# Mutations in an antibody Fv directed at a SPOR domain-containing protein

The target is a SPOR domain-containing protein from Comamonadaceae: MTSNANNHSIAIGKYLVSPFSRQLADGQYAASVSIRSGRGSASTDRVMRFKGSFFSENAAHLYAREQGLVWVSESRQPAASRMSLAC

The starting Fv is: VH: DVKLVESGGGLVKPGGSLKLSCAASGFTISSYYMSWVRQTPEKRLEWVAIIWALSGQKYYSDSVKGRFTISRDNAKNTLYLQMSSLKSEDTAMYYCTRIDIKPLENKIKIYWGQGTSVTVSS VL: DIQMTQSPASLSASVGETVTITCRASGNANDNVAWYQQKQGKSPQLLVYNADSLADGVPSRFSGSGSGTQYSLKINSLQPEDFGSYYCQHLTLDLSTFGGGTKLEIK

Predicted complex (target, then binder):
């Protein structure tokens, strides 16, 4: 099982958003995203694993990237409560 | 209030073209996953196409790939389905949908329009 | 593609009875299964998502269950307003398929 993140990662401010996919036993893909900030041993890494599956690896990567970007956007708001794309 | 209103359906000959519209009100269309689902005269439901929220990534069912194009006009807050090379099996009621996904809460809501009818007939 | 085989195609039951509608997926659906009710002349309405999560405003007599390739919608204590058609769906954001539907008639 392989994860491929390097061509889809995005740096935004102090954050590095790295989407991942994992092939499931049935050939579909699960999506997750790593959001890293900081340097060296002081870095932090938030991982979000998404329920559901995708038929293509590219769809899983794009979904993970999109959700990571949403998270970063909400984290930069001073008075933010978390806001979904639906709201 | 969330409202989805489809229009642009009608009678069209095989091989013809038709553009469906879905006017959205009560929300910003680019913030949500939007799709087209159709219902055949035999009452089967068939997914047609989806356009993703922010990115605008598009996916199509195999039955319409290469013939149909989903798109949106964010300034008009309107979703479109451009249909070309129409076949008799494309005869259906076409519904516009909004798919709400709250991934951290793992919650889904789906809103449906009332539909617009397309008949492909000689 | 994952095909959804829904059964039965039609079903007749009395008010107060409990009915179960099933969908078998051609491969693991990973709980990405939704259920819809469609009343005559209306668009479909979501009942259940993620196999077993009840949509907002749906009466608790409806419930979803299942995993892997087998999924069910159960309606306890049928009411007159429950007749209509029911559909399962394998729902992903890049491909989706529906079951063939079940017409539920109340005796």
């Amino acid at each position: 099982m392989t994860s491929n993140a390097n061509n889809h990662s995005i740096a935004i401010g102090k954050y590095l958003v790295s989407p991942f996919s994992r092939q499931l036993a049935d050939g579909q893909y699960a999506a997750s995203v790593s959001i890293r900030s900081g340097r060296g041993s002081a870095s932090t890494d938030r991982v979000m694993r998404f329920k559901g599956s995708f038929f293509s690896e590219n769809a899983a990567h794009l979904y993970a990237r999109e959700q990571g970007l949403v998270w970063v956007s909400e984290s930069r708001q001073p008075a933010a409560s978390r806001m979904s794309l639906a709201c | 209030d969330v409202k989805l209103v489809e229009s642009g359906g009608g009678l069209v000959k095989p091989g013809g073209s038709l553009k469906l519209s879905c006017a959205a009100s009560g929300f910003t269309i680019s913030s949500y996953y939007m799709s087209w689902v159709r219902q055949t005269p035999e009452k089967r439901l068939e997914w047609v196409a989806i356009i993703w929220a922010l990115s605008g990534q598009k996916y199509y069912s195999d039955s319409v790939k290469g013939r149909f194009t989903i798109s949106r006009d964010n300034a008009k807050n309107t979703l479109y389905l451009q249909m070309s090379s129409l076949k008799s099996e494309d005869t259906a009621m076409y519904y516009c949908t909004r798919i709400d996904i709250k991934p951290l809460e793992n919650k889904i809501k789906i809103y449906w329009g009332q539909g617009t009818s397309v008949t492909v007939s000689s | 593609d994952i095909q959804m085989t829904q059964s039965p195609a039609s079903l007749s039951a009395s008010v107060g009875e409990t009915v179960t509608i099933t969908c078998r997926a051609s491969g693991n659906a990973n709980d990405n299964v939704a259920w819809y009710q469609q009343k005559q002349g209306k668009s479909p309405q979501l009942l259940v998502y993620n196999a077993d999560s009840l949509a907002d405003g749906v009466p608790s007599r409806f419930s979803g269950s299942g995993s892997g390739t087998q999924y069910s919608l159960k309606i306890n204590s049928l009411q007159p307003e429950d007749f209509g058609s029911y559909y399962c769906q394998h729902l992903t954001l890049d491909l989706s398929t529906f079951g063939g539907g079940t017409k539920l008639e109340i005796k």

The site combines a target loop, K51 to S56, with a helical face carrying A59, L62, Y63 and E66. Numbering is sequential along each chain; binder residues are marked VH or VL, and unprefixed residues belong to the target. Every structure and binding outcome here is computed, not measured. Each variant is made from and compared with the reference, the best design so far.

## VH N106L

VH N106, in CDR-H3, rests against target K51. Per the model, leucine here probably lowers affinity. The variant cannot be placed reliably, but a hydrocarbon side chain may be a poor neighbour for lysine's charged tip.

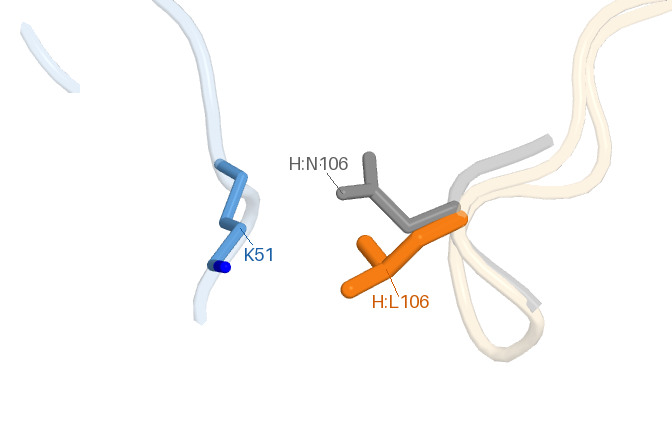
VH N106L beside target K51, with the old side chain gray, the new one orange and the target blue. Dashes in these pictures mark polar contacts in a single prediction; some don't hold up in repeat predictions, and the text doesn't count them.

## VH Y59I

Isoleucine replaces VH Y59, which touches target A59 from CDR-H2. The predicted verdict is weaker binding. The new contacts are uncertain; a shorter, branched side chain may fail to reach the helix.

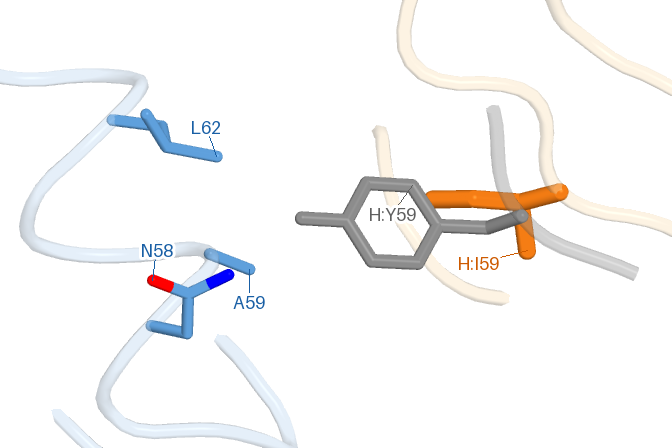
VH Y59I with target N58, A59 and L62.

## VH N106D

VH N106, the neighbour of target K51, now becomes aspartate. The mutation appears to improve predicted binding and enters the reference. Aspartate keeps the packing and adds a salt bridge to K51, so the gain likely comes from complementary charge with little change in shape.

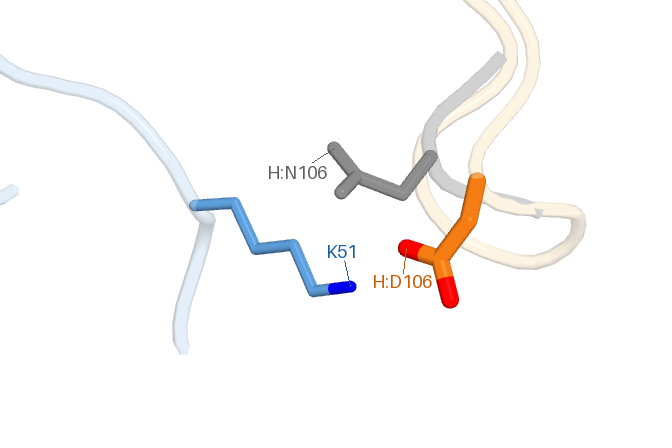
VH N106D with target K51.

## VL D94F

VL D94, in CDR-L3, lies against target F54, F55 and A59 and hydrogen-bonds to the backbone of F55 and S56. Once it becomes phenylalanine, the Fv is expected to bind far more loosely. No dependable structure emerges, but a phenyl ring cannot supply those hydrogen bonds.

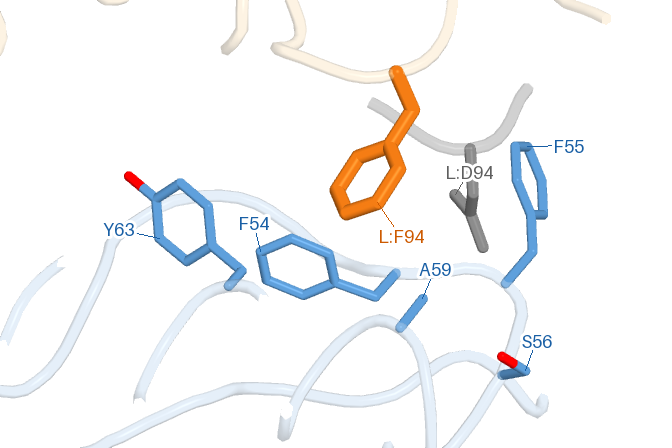
VL D94F with target F54, F55, S56, A59 and Y63.

## VL L95R

VL L95, also in CDR-L3, contacts target F55. Incorporating arginine is predicted to boost affinity, and the mutation is carried forward. Arginine still lies against F55, while VH L104 loses contact with target M48. A longer, more flexible side chain may suit the ring, though the contacts do not explain the gain.

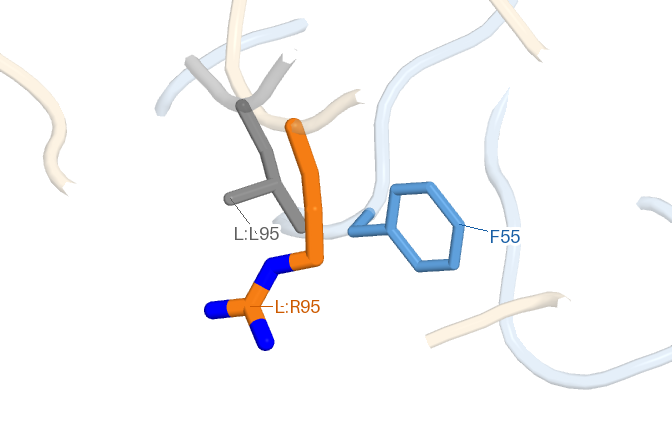
VL L95R with target F55.

## VL D94Q

Glutamine replaces VL D94, which holds the backbone of target F55 and S56. Per the model, this probably lowers affinity sharply. Packing at this position and the F55 bond survive, but the S56 bond disappears. Although contacts form elsewhere, VL I2, VL N32 and VL T92 each lose some packing against the target loop. A longer, neutral side chain seems to seat that loop less well.

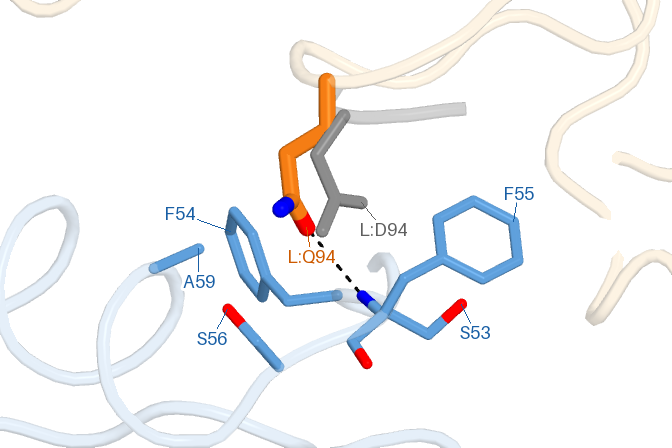
VL D94Q with target S53 to S56 and A59.

## VL D94Y

VL D94, set against target F54, F55 and A59, now becomes tyrosine. This appears to impair predicted binding severely, and the bound arrangement is uncertain. A hydroxyl on a bulky ring presumably cannot stand in for a compact carboxylate beside the target backbone.

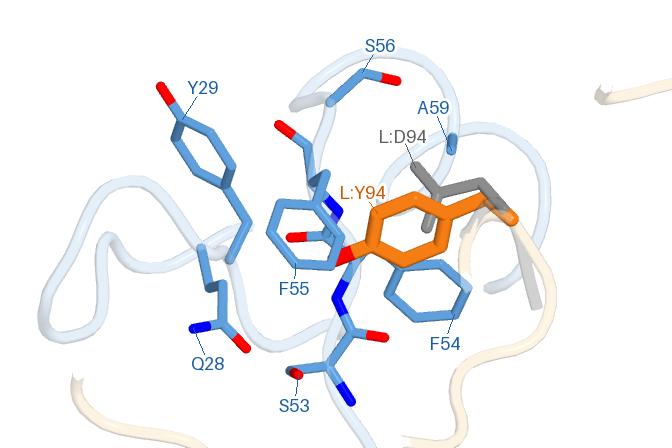
VL D94Y laid onto the reference pose, with target Q28, Y29, S53 to S56 and A59.

## VL L93T

VL L93 packs against target F54 and Y63, spanning loop and helix. With threonine in its place, the Fv is modelled as binding much more loosely. Its placement is unreliable, but threonine is probably too short and polar to cover both rings.

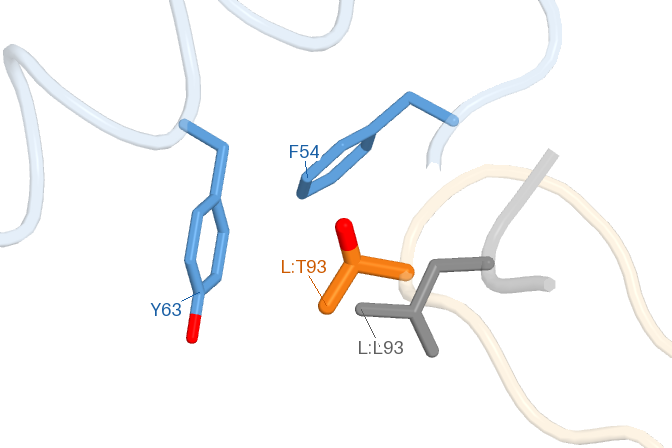
VL L93T with target F54 and Y63.

## VL T92Y

VL T92 sits against target S53 and F55. Incorporating tyrosine is expected to reduce affinity greatly. Crowding of the target loop is a plausible cause, though there is no trustworthy structure to confirm it.

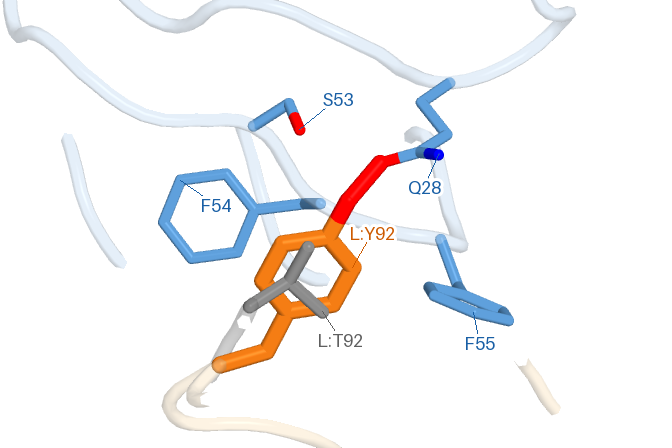
VL T92Y with target Q28 and S53 to F55.

## VL T92Q

VL T92, beside target S53 and F55, next becomes glutamine. The model indicates that this probably lowers affinity. Glutamine keeps both contacts and adds hydrogen bonds to the side chain and backbone of S53, yet among other shifts VL L93 leaves target F54. The polar gains may not repay that lost packing.

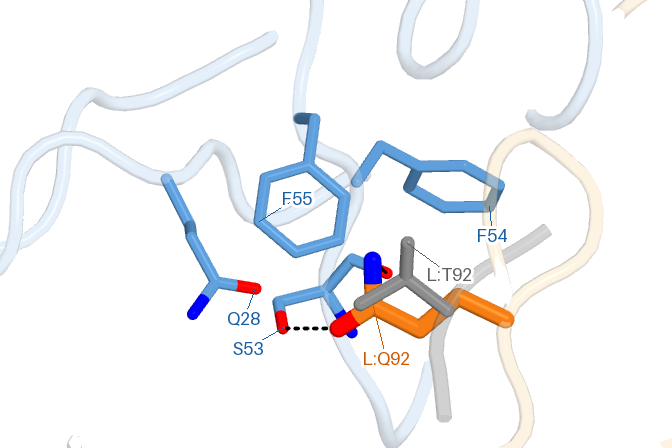
VL T92Q with target Q28 and S53 to F55.

## VH S31F

Phenylalanine replaces VH S31, a CDR-H1 residue that only grazes target A86. The computed verdict is much weaker binding. The ring finds no lasting partner; VH S55 loses its hydrogen bond to target E66, and VH L104 gains contact with target M48. These changes do not readily explain so large a loss.

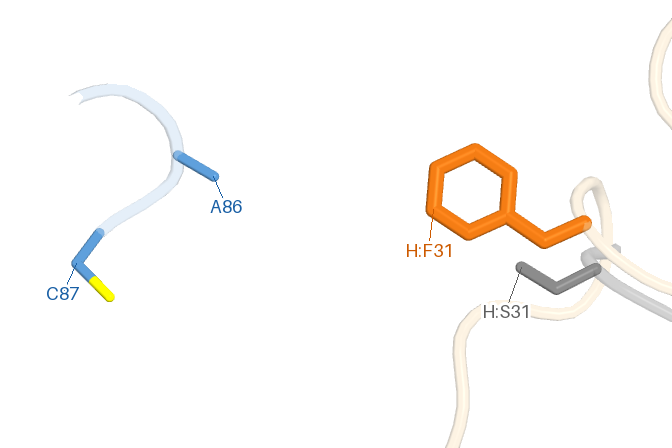
VH S31F with target A86 and C87.

## VH W52F

VH W52, in CDR-H2, covers target F54, A59, L62 and Y63. Phenylalanine appears to improve modelled binding, and this variant becomes the reference. The smaller ring keeps only A59 and L62, but VH Y59 now packs against A59 and hydrogen-bonds to its backbone, and VH I101 reaches Y63. Reduced bulk may let these neighbours settle onto the helix, outweighing the contacts lost by VL I2 and VL N28.

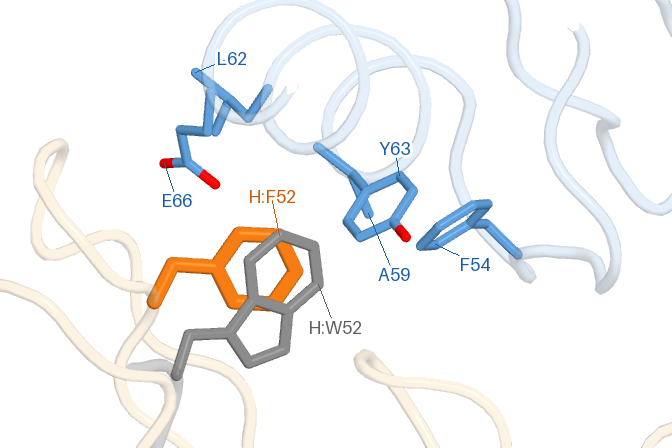
VH W52F with target F54, A59, L62, Y63 and E66.

## VH A53P

VH A53 makes only a glancing contact with target E66. Once it becomes proline, the Fv is predicted to bind about as before, and the reference stands. Proline packs against E66, while VH L54 loses its packing there and VH S55 its hydrogen bond, suggesting an even trade.

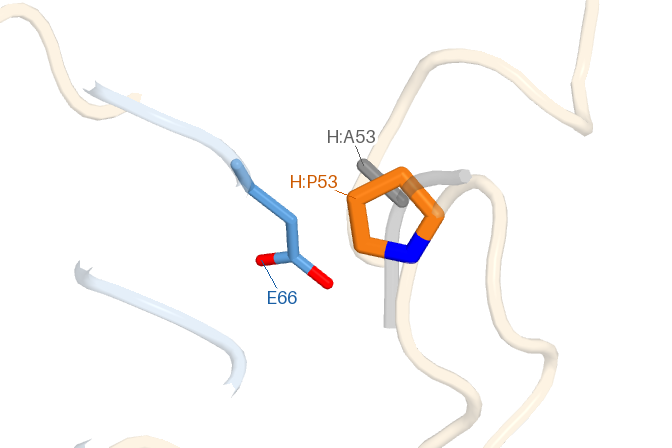
VH A53P with target E66.

## VH F52L

VH F52 rests on target A59 and L62. Incorporating leucine is predicted to reduce affinity steeply. The resulting contacts cannot be assigned, but hydrophobicity alone seems insufficient: this surface may need a flat aromatic ring.

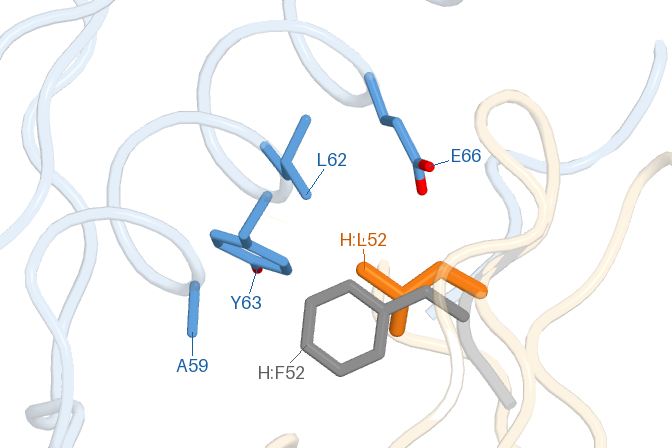
VH F52L with target A59, L62, Y63 and E66.

## VL R95M

VL R95 lies against target F55. Per the model, methionine probably leaves affinity about the same, so arginine stays. Methionine keeps the F55 contact, while VH F52 gains contact with target E66 and VH L54 with target L69. Length and flexibility may therefore matter more here than charge.

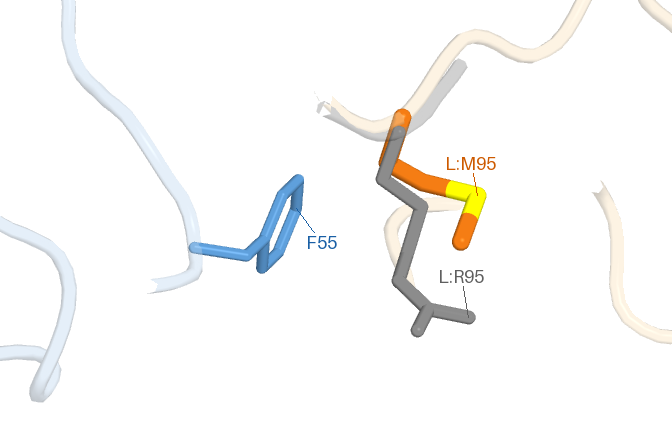
VL R95M with target F55.

## VH D106S

Serine replaces VH D106, the salt-bridge partner of target K51. The predicted verdict is far weaker binding. Short and uncharged, serine makes no persistent target contact, which supports the inference that the charge pair matters.

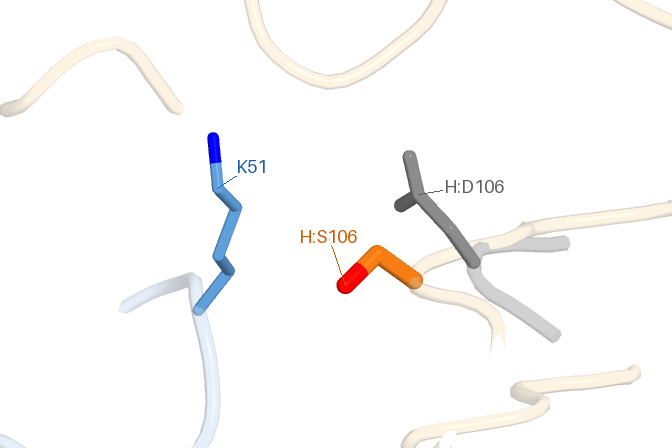
VH D106S with target K51.

## VL N28R

VL N28, in CDR-L1, only brushes target D26 and Q28. Arginine appears to have little effect on computed binding and is not retained. It remains just as marginal, apparently forming no useful charge pair with D26.

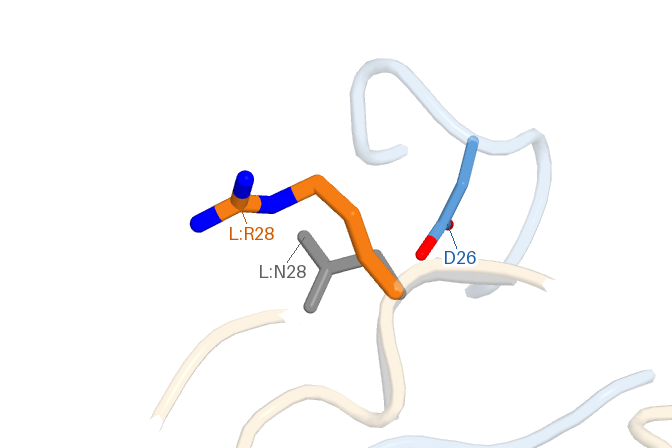
VL N28R with target D26.

## The final design and what the predictions favor

The best design carries VH W52F, VH N106D and VL L95R, and is predicted to bind far better than the starting Fv, with a confidently modelled interface.

Its sequence is: VH: DVKLVESGGGLVKPGGSLKLSCAASGFTISSYYMSWVRQTPEKRLEWVAIIFALSGQKYYSDSVKGRFTISRDNAKNTLYLQMSSLKSEDTAMYYCTRIDIKPLEDKIKIYWGQGTSVTVSS VL: DIQMTQSPASLSASVGETVTITCRASGNANDNVAWYQQKQGKSPQLLVYNADSLADGVPSRFSGSGSGTQYSLKINSLQPEDFGSYYCQHLTLDRSTFGGGTKLEIK

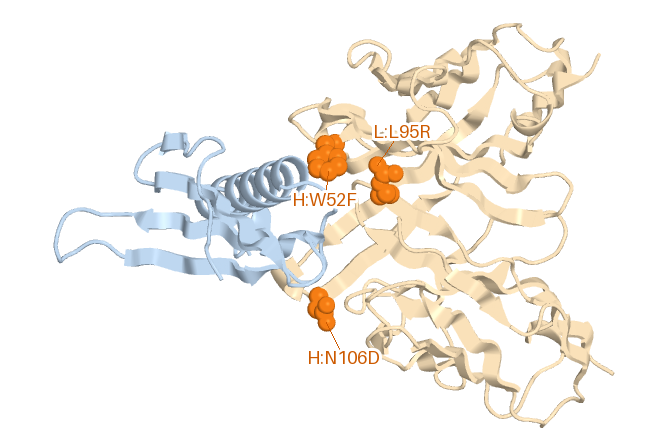
The final complex, with the target pale blue, the binder pale orange and the mutated side chains as orange spheres.

Along the target loop, the predictions favor a closely fitted CDR-L3: a small threonine at VL 92, leucine at VL 93 to span target F54 and Y63, and aspartate at VL 94 to hold the backbone of F55 and S56. A long, flexible arginine or methionine suits VL 95 beside F55. From CDR-H3, aspartate at VH 106 is preferred opposite target K51.

On the helix, they favor an aromatic ring at VH 52, phenylalanine over tryptophan, and tyrosine over isoleucine at VH 59. VH Y33 and VH S55 hydrogen-bond to target E66, although neither is tested by mutation.

The predictions argue against enlarging VL 92, VL 94 or VH 31, shortening VL 93, removing the ring at VH 52, or leaving VH 106 uncharged. Extra hydrogen bonds alone do not ensure better predicted binding; a side chain seems to help most when it also lets its neighbours fit the target.